User: What is the target, and where does the binder sit on it?

Model: The target is a protein from Phyllobacteriaceae annotated as an antibiotic biosynthesis monooxygenase, possibly just one domain of it. The binder, a 112-residue nanobody, sits on a site formed mainly by helices and strands. All structures and binding effects described here are inferred by computation, not observed.

User: These are the starting sequences, each numbered sequentially, with no antibody numbering scheme.

Target: MTQQKQRDWDRAPCAFFWEYKVAPEKAAEFEAFYGASGRWAQLYSRSDAFIRTELFRDPDDPTRYRTGDYWKSRDSFLEFLRDYSDPYDELGAECNEISQERTSAGMLLVEV

Nanobody: EVQLVESGGGLVQAGGSLRLSCVASGITKESLYEAWYRQPPGNERDWVATIIGRNTMYADSVKGRFTVSRDNAKNTLYLQMNSLEPEDTATYYCWDATYNIWGQGTLVTVSS

This is the structural model for those sequences.
Amino acid sequence: MTQQKQRDWDRAPCAFFWEYKVAPEKAAEFEAFYGASGRWAQLYSRSDAFIRTELFRDPDDPTRYRTGDYWKSRDSFLEFLRDYSDPYDELGAECNEISQERTSAGMLLVEV
Amino acid sequence: EVQLVESGGGLVQAGGSLRLSCVASGITKESLYEAWYRQPPGNERDWVATIIGRNTMYADSVKGRFTVSRDNAKNTLYLQMNSLEPEDTATYYCWDATYNIWGQGTLVTVSS
Repeated sequence: MTQQKQRDWDRAPCAFFWEYKVAPEKAAEFEAFYGASGRWAQLYSRSDAFIRTELFRDPDDPTRYRTGDYWKSRDSFLEFLRDYSDPYDELGAECNEISQERTSAGMLLVEV
Repeated sequence: EVQLVESGGGLVQAGGSLRLSCVASGITKESLYEAWYRQPPGNERDWVATIIGRNTMYADSVKGRFTVSRDNAKNTLYLQMNSLEPEDTATYYCWDATYNIWGQGTLVTVSS
């Protein structure tokens, strides 16, 4: 990987994708944390580099959700983590038991 | 130049334990987002575990048996693997989001 390719990746808009399985009785709670206006998105919004969170539902399996958290760059998300590490860790601990399953779906460069 | 080197793989009987290490060299920024993946023989690379800040996340197949951790003083990411099963046989890779780089892998073979 060349230095120029690495620099382009660091500055390009990106998104972090996750997949979840959520019991139906937990769906409202899950959406309150992970939705586009949920507590995660509210925390991220403290950074001017946060763009948005999108919440997706599988039309064929109502227990399956996907999220995408969009940032102006990978570096900007990493800077957010440095600046907001305590509230990030605290919110993560609150959410640990809401979903039954979680899978990373990747970090991708995106058009915004 | 940033490099990741995995170690600690080997042959172990089912029910046994191994601890994998991923040593980072040449880093200039704190690593706050790291992960373990594995590639079983003849299969695609699968996500195993992620650590962001102090939050840890696990694939369902390893939850309760594997623990990811980081020692920032040593620039080392760990994967403690307990109660190993033959299905855990794979080459294990570490990945670092800060630098978007992969290690070369360490082979774990679990015999029945």

Each candidate is compared with the reference, the best design so far. What does Y99G do in the binder's CDR3?

Model: Predicted affinity increases, and this candidate becomes the reference. Y99 makes a backbone hydrogen bond to target Q6, whereas glycine only grazes Q6 and R74. The contacts don't explain the gain, though glycine's flexibility may help the loop settle.

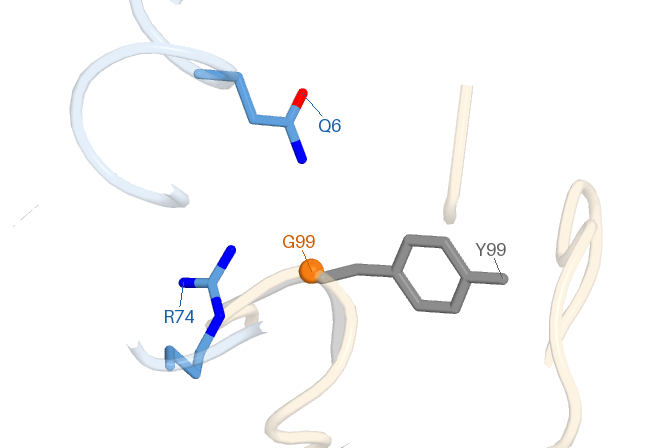
Binder swap Y99G near target Q6 and R74, with the old side chain gray, the new one orange and target residues blue. Throughout, dashed lines are the polar contacts of just the one model drawn; the discussion ignores those that don't recur across predictions.

User: What about G99Q at the same position?

Model: Predicted binding is much weaker, so G99 stays. Glutamine gives up glycine's faint contacts and finds no lasting partner. Since tyrosine also trails glycine, the loop may prefer no side chain here.

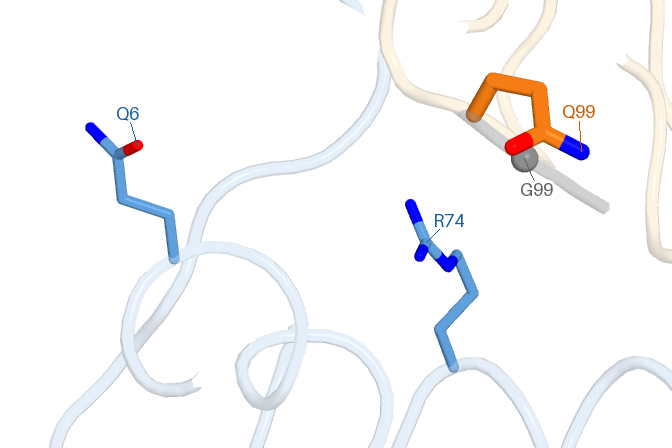
Binder swap G99Q with target Q6 and R74.

User: How does N55D+N100Y fare, in CDR2 and CDR3?

Model: Predicted affinity decreases sharply, and the candidate has no reliable pose. In the reference, binder N55 hydrogen-bonds to target D89 and rests against G92, while binder N100 lies against target R74. Aspartate could repel D89, but either swap may be responsible.

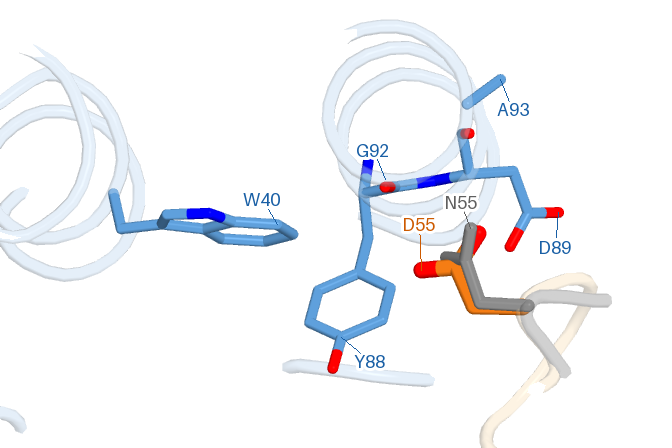
Binder swap N55D, overlaid on the reference pose, with target W40, Y88, D89, G92 and A93.

User: And Y58T in CDR2?

Model: Predicted affinity is essentially unchanged, and the reference keeps Y58. Both side chains merely brush target R102, so this position seems to contribute little.

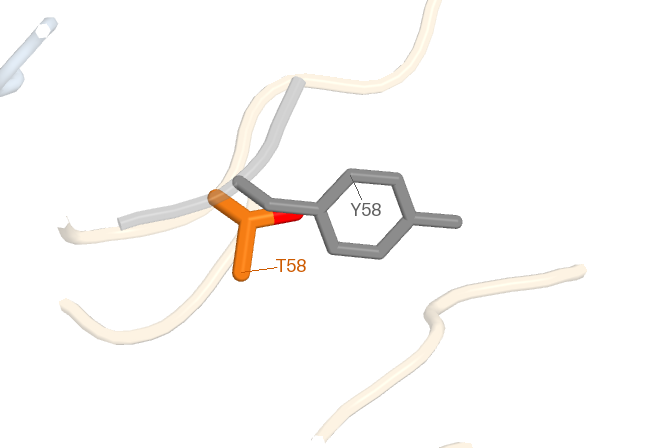
Binder swap Y58T, with no target residue close enough to draw.

User: What happens with Y33K in CDR1?

Model: Predicted binding becomes far weaker, with no dependable placement for the binder. Y33 sits against the target's aromatic F16 and F77. Lysine probably suits them poorly, replacing a flat ring with a flexible, charged chain.

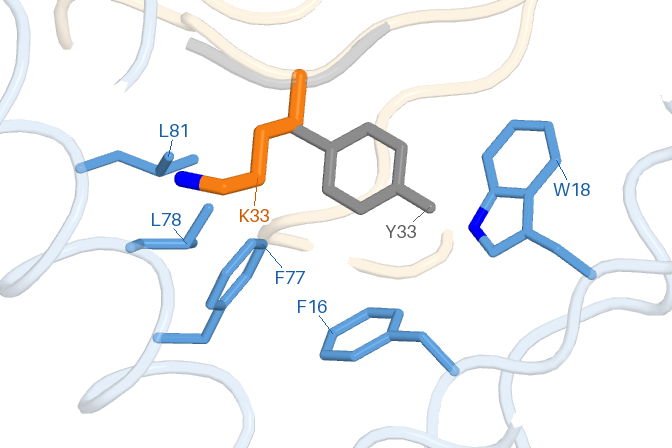
Binder swap Y33K, overlaid on the reference pose, with target F16, W18, F77, L78 and L81.

User: What about L32G+A97I, in CDR1 and CDR3?

Model: There is a large decrease in predicted affinity, and the pose is uncertain. In the reference, binder L32 leans on target L81 and R82, and A97 makes a backbone hydrogen bond to target R74. Glycine removes nonpolar surface and isoleucine adds branching near the backbone, but their effects can't be separated.

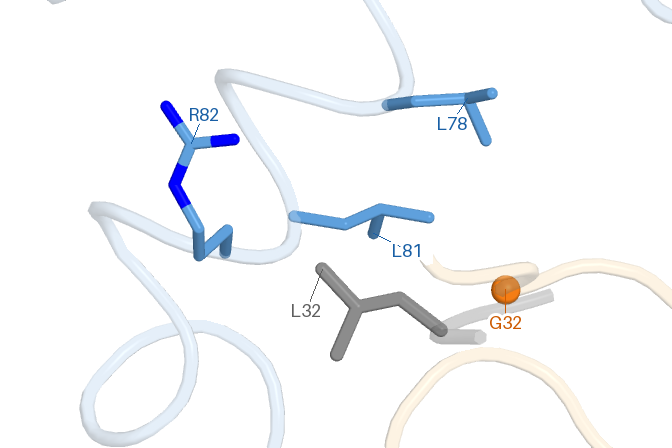
Binder swap L32G with target L78, L81 and R82.

User: How does G53R+A97L do, in CDR2 and CDR3?

Model: Predicted binding is much stronger, making this the new reference. Binder G53 hardly reaches target D89, but arginine forms a salt bridge with it and lies along L81 and S85. Binder L97 keeps the backbone hydrogen bond to target R74 and adds packing against F16, R74, L78 and M107, a largely nonpolar patch that alanine seems too short to fill.

Binder R54 loses its backbone hydrogen bond to D89. This candidate alone can't divide the credit between the swaps.

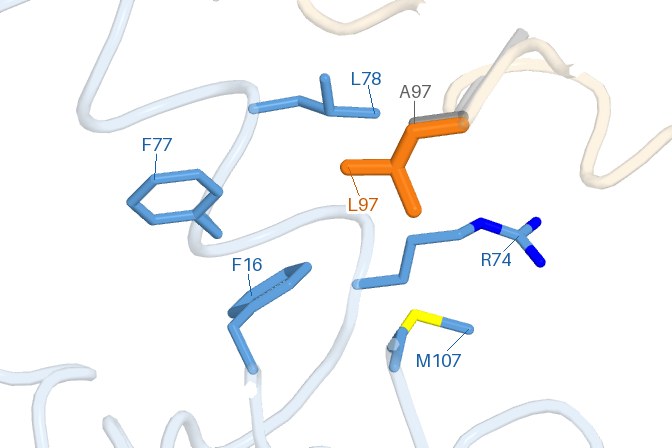
Binder swap A97L with target F16, R74, F77, L78 and M107.

User: What does I52L+L97P do in those same loops?

Model: Predicted affinity decreases steeply, and no pose is trustworthy. Binder I52 normally fits against target L81 and Y88, and leucine branches differently. Proline at 97 constrains the backbone and lacks leucine's reach toward target F16 and M107. Either change could disturb the fit.

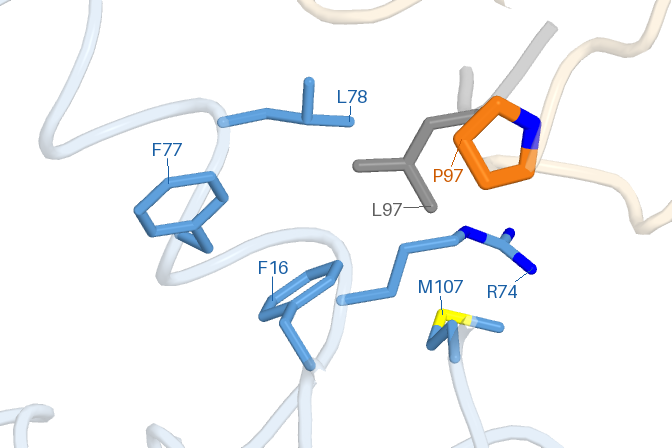
Binder swap L97P, overlaid on the reference pose, with target F16, R74, F77, L78 and M107.

User: And R53Y+L97A?

Model: This pair makes predicted binding far weaker. Binder Y53 still touches target S85 and D89, but loses the salt bridge and the L81 contact. A97 retains only the backbone hydrogen bond to target R74, and binder N55 comes away from G92. Lost charge pairing and lost packing could both contribute.

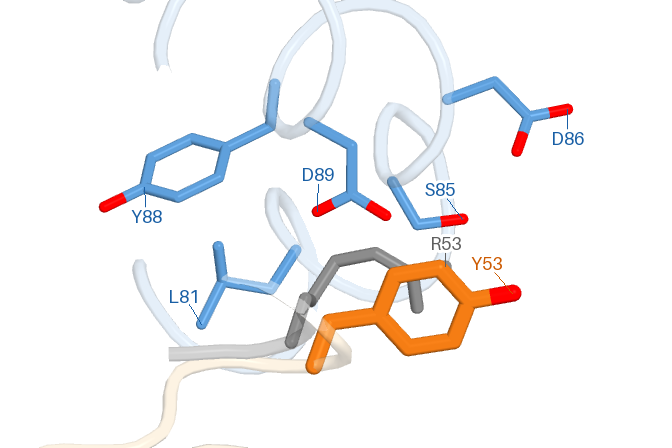
Binder swap R53Y with target L81, S85, D86, Y88 and D89.

User: What is the effect of Y33W?

Model: Predicted affinity decreases, so Y33 stays. Tryptophan keeps the contacts with target F16 and F77 and also reaches W18. Touching more residues need not mean a better fit, and the larger ring may sit less comfortably here.

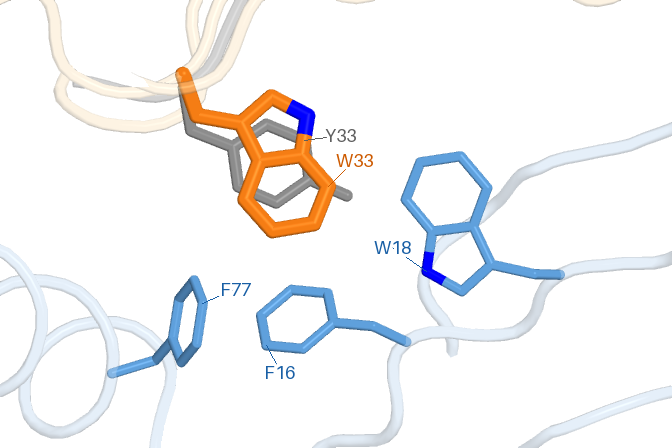
Binder swap Y33W with target F16, W18 and F77.

User: And Y33P?

Model: Predicted binding is much weaker. Proline touches target L81 instead of F16 and F77, and the binder shifts. Binder L32 leaves target L81 and R82, and binder W47 leaves target W18, which binder I52 now meets. This suggests that the tyrosine helps position the wider interface.

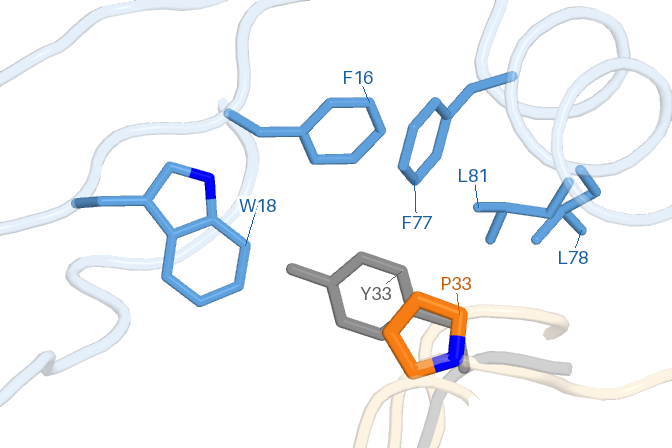
Binder swap Y33P with target F16, W18, F77, L78 and L81.

User: What about R54Y+L97Q, in CDR2 and CDR3?

Model: Predicted affinity decreases greatly, with the binder's position left unresolved. Tyrosine cannot reproduce binder R54's salt bridge to target D89, and glutamine puts a polar amide where L97 meets mostly nonpolar side chains. Both are plausible causes.

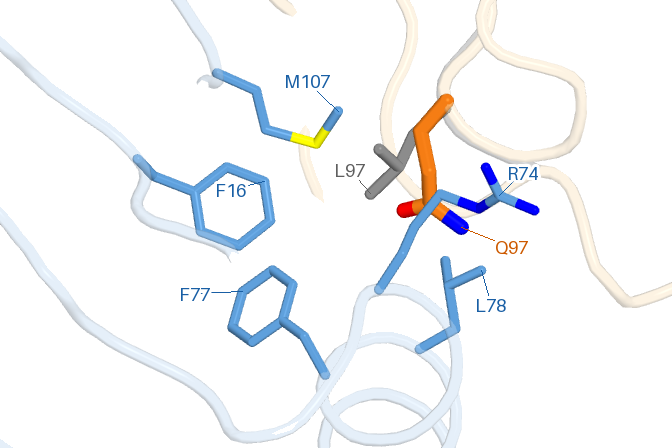
Binder swap L97Q, overlaid on the reference pose, with target F16, R74, F77, L78 and M107.

User: How does I52M fare on its own?

Model: Predicted binding is far weaker, and no convincing pose emerges. Methionine is also hydrophobic, but longer and more flexible. The fit against target L81 and Y88 therefore seems to depend on isoleucine's compact, branched shape.

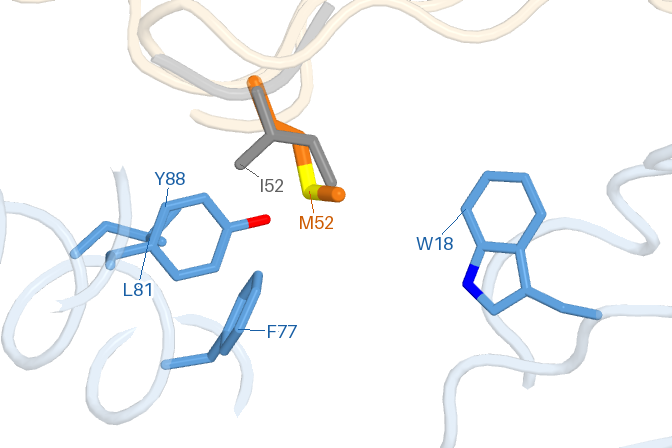
Binder swap I52M with target W18, F77, L81 and Y88.

User: What happens with R53G?

Model: The result is a large decrease in predicted affinity. Glycine loses the salt bridge to target D89 and the packing along L81 and S85. Binder R54 regains its backbone hydrogen bond to D89, apparently without compensating. Because L97 is still present, this candidate isolates R53 as a major contributor.

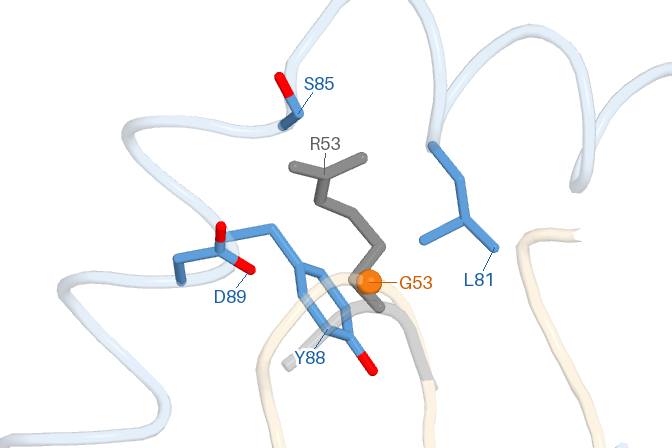
Binder swap R53G with target L81, S85, Y88 and D89.

User: And I52Y+L97I?

Model: Predicted binding is much weaker, and the pose can't be relied on. Tyrosine may be too bulky for I52's place against target L81 and Y88, while isoleucine may not match L97's fit against target F16, L78 and M107. Neither swap is tested alone.

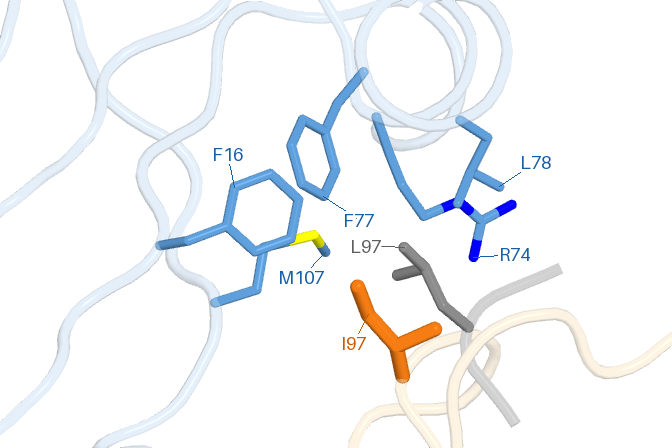
Binder swap L97I with target F16, R74, F77, L78 and M107.

User: What does Y33F+M57V do, in CDR1 and CDR2?

Model: Predicted affinity decreases, leaving the reference in place. Binder F33 still meets target F16 and F77, V57 still meets target W18 and R102, and binder I52 gains a contact with W18. These contacts don't explain the loss, which could reflect the missing hydroxyl or valine's shorter reach.

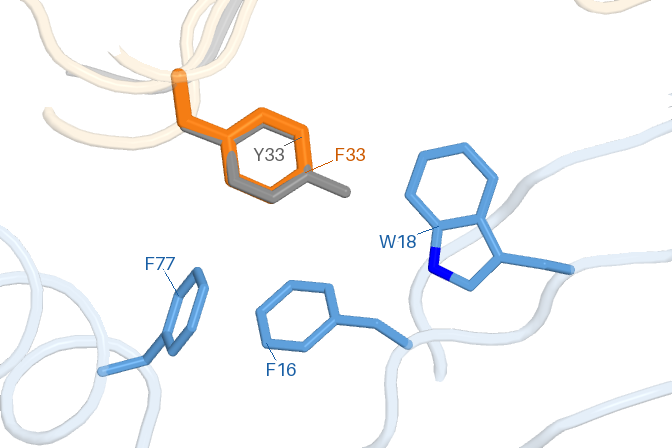
Binder swap Y33F with target F16, W18 and F77.

User: What about A59H in CDR2?

Model: Predicted binding is stronger, and the reference takes on H59. Alanine only skims target R102, whereas histidine rests against target T103 and hydrogen-bonds to its backbone. Its longer, polar side chain appears well suited to reaching this strand.

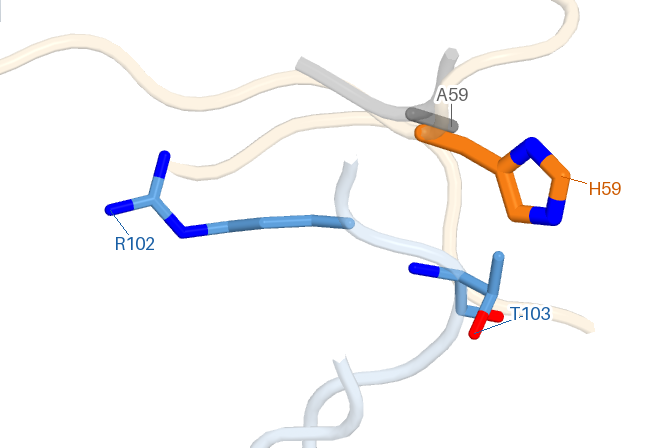
Binder swap A59H with target R102 and T103.

User: And Y33D?

Model: Predicted affinity decreases sharply, and the candidate lacks a credible pose. Aspartate offers a short, charged side chain where tyrosine lies against target F16 and F77. As with lysine, losing the ring and placing a charge beside nonpolar residues are likely causes.

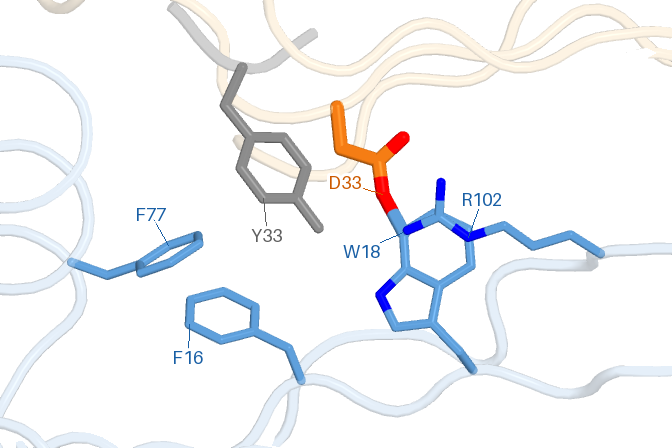
Binder swap Y33D with target F16, W18, F77 and R102.

User: Which design is best overall?

Model: It carries G53R+A59H+A97L+Y99G. Its predicted binding is much stronger than the starting design's, and its interface is modelled with confidence.

Final nanobody: EVQLVESGGGLVQAGGSLRLSCVASGITKESLYEAWYRQPPGNERDWVATIIRRNTMYHDSVKGRFTVSRDNAKNTLYLQMNSLEPEDTATYYCWDLTGNIWGQGTLVTVSS

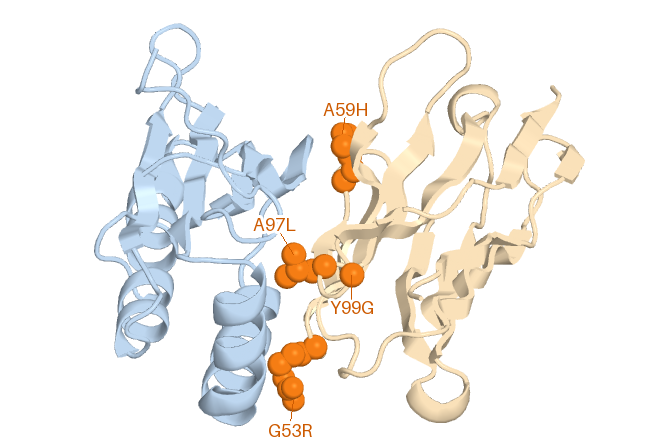
The whole final complex, with the target pale blue, the binder pale orange and side chains that differ from the start as orange spheres.

User: What does this target want from a binder?

Model: The predictions favor closely fitted nonpolar and aromatic side chains, with positive charge facing target D89. Binder Y33 suits target F16 and F77 better than any replacement tried, and I52 suits L81 and Y88. L97 covers the patch around target F16, L78 and M107, although its benefit is never isolated. Binder L32, W47, T50, M57 and W95 supply further packing.

Among polar contacts, the predictions favor arginine at binder 53, which joins R54 in pairing with target D89, and histidine at 59 for the backbone of target T103. Glycine is preferred at binder 99, while 58 tolerates threonine.

They disfavor charge, proline or a larger ring at binder 33, methionine at 52, glycine at 53 and glutamine at 99. Acid near target D89 and polar or differently shaped residues at binder 97 also look risky, though that evidence comes only from paired swaps.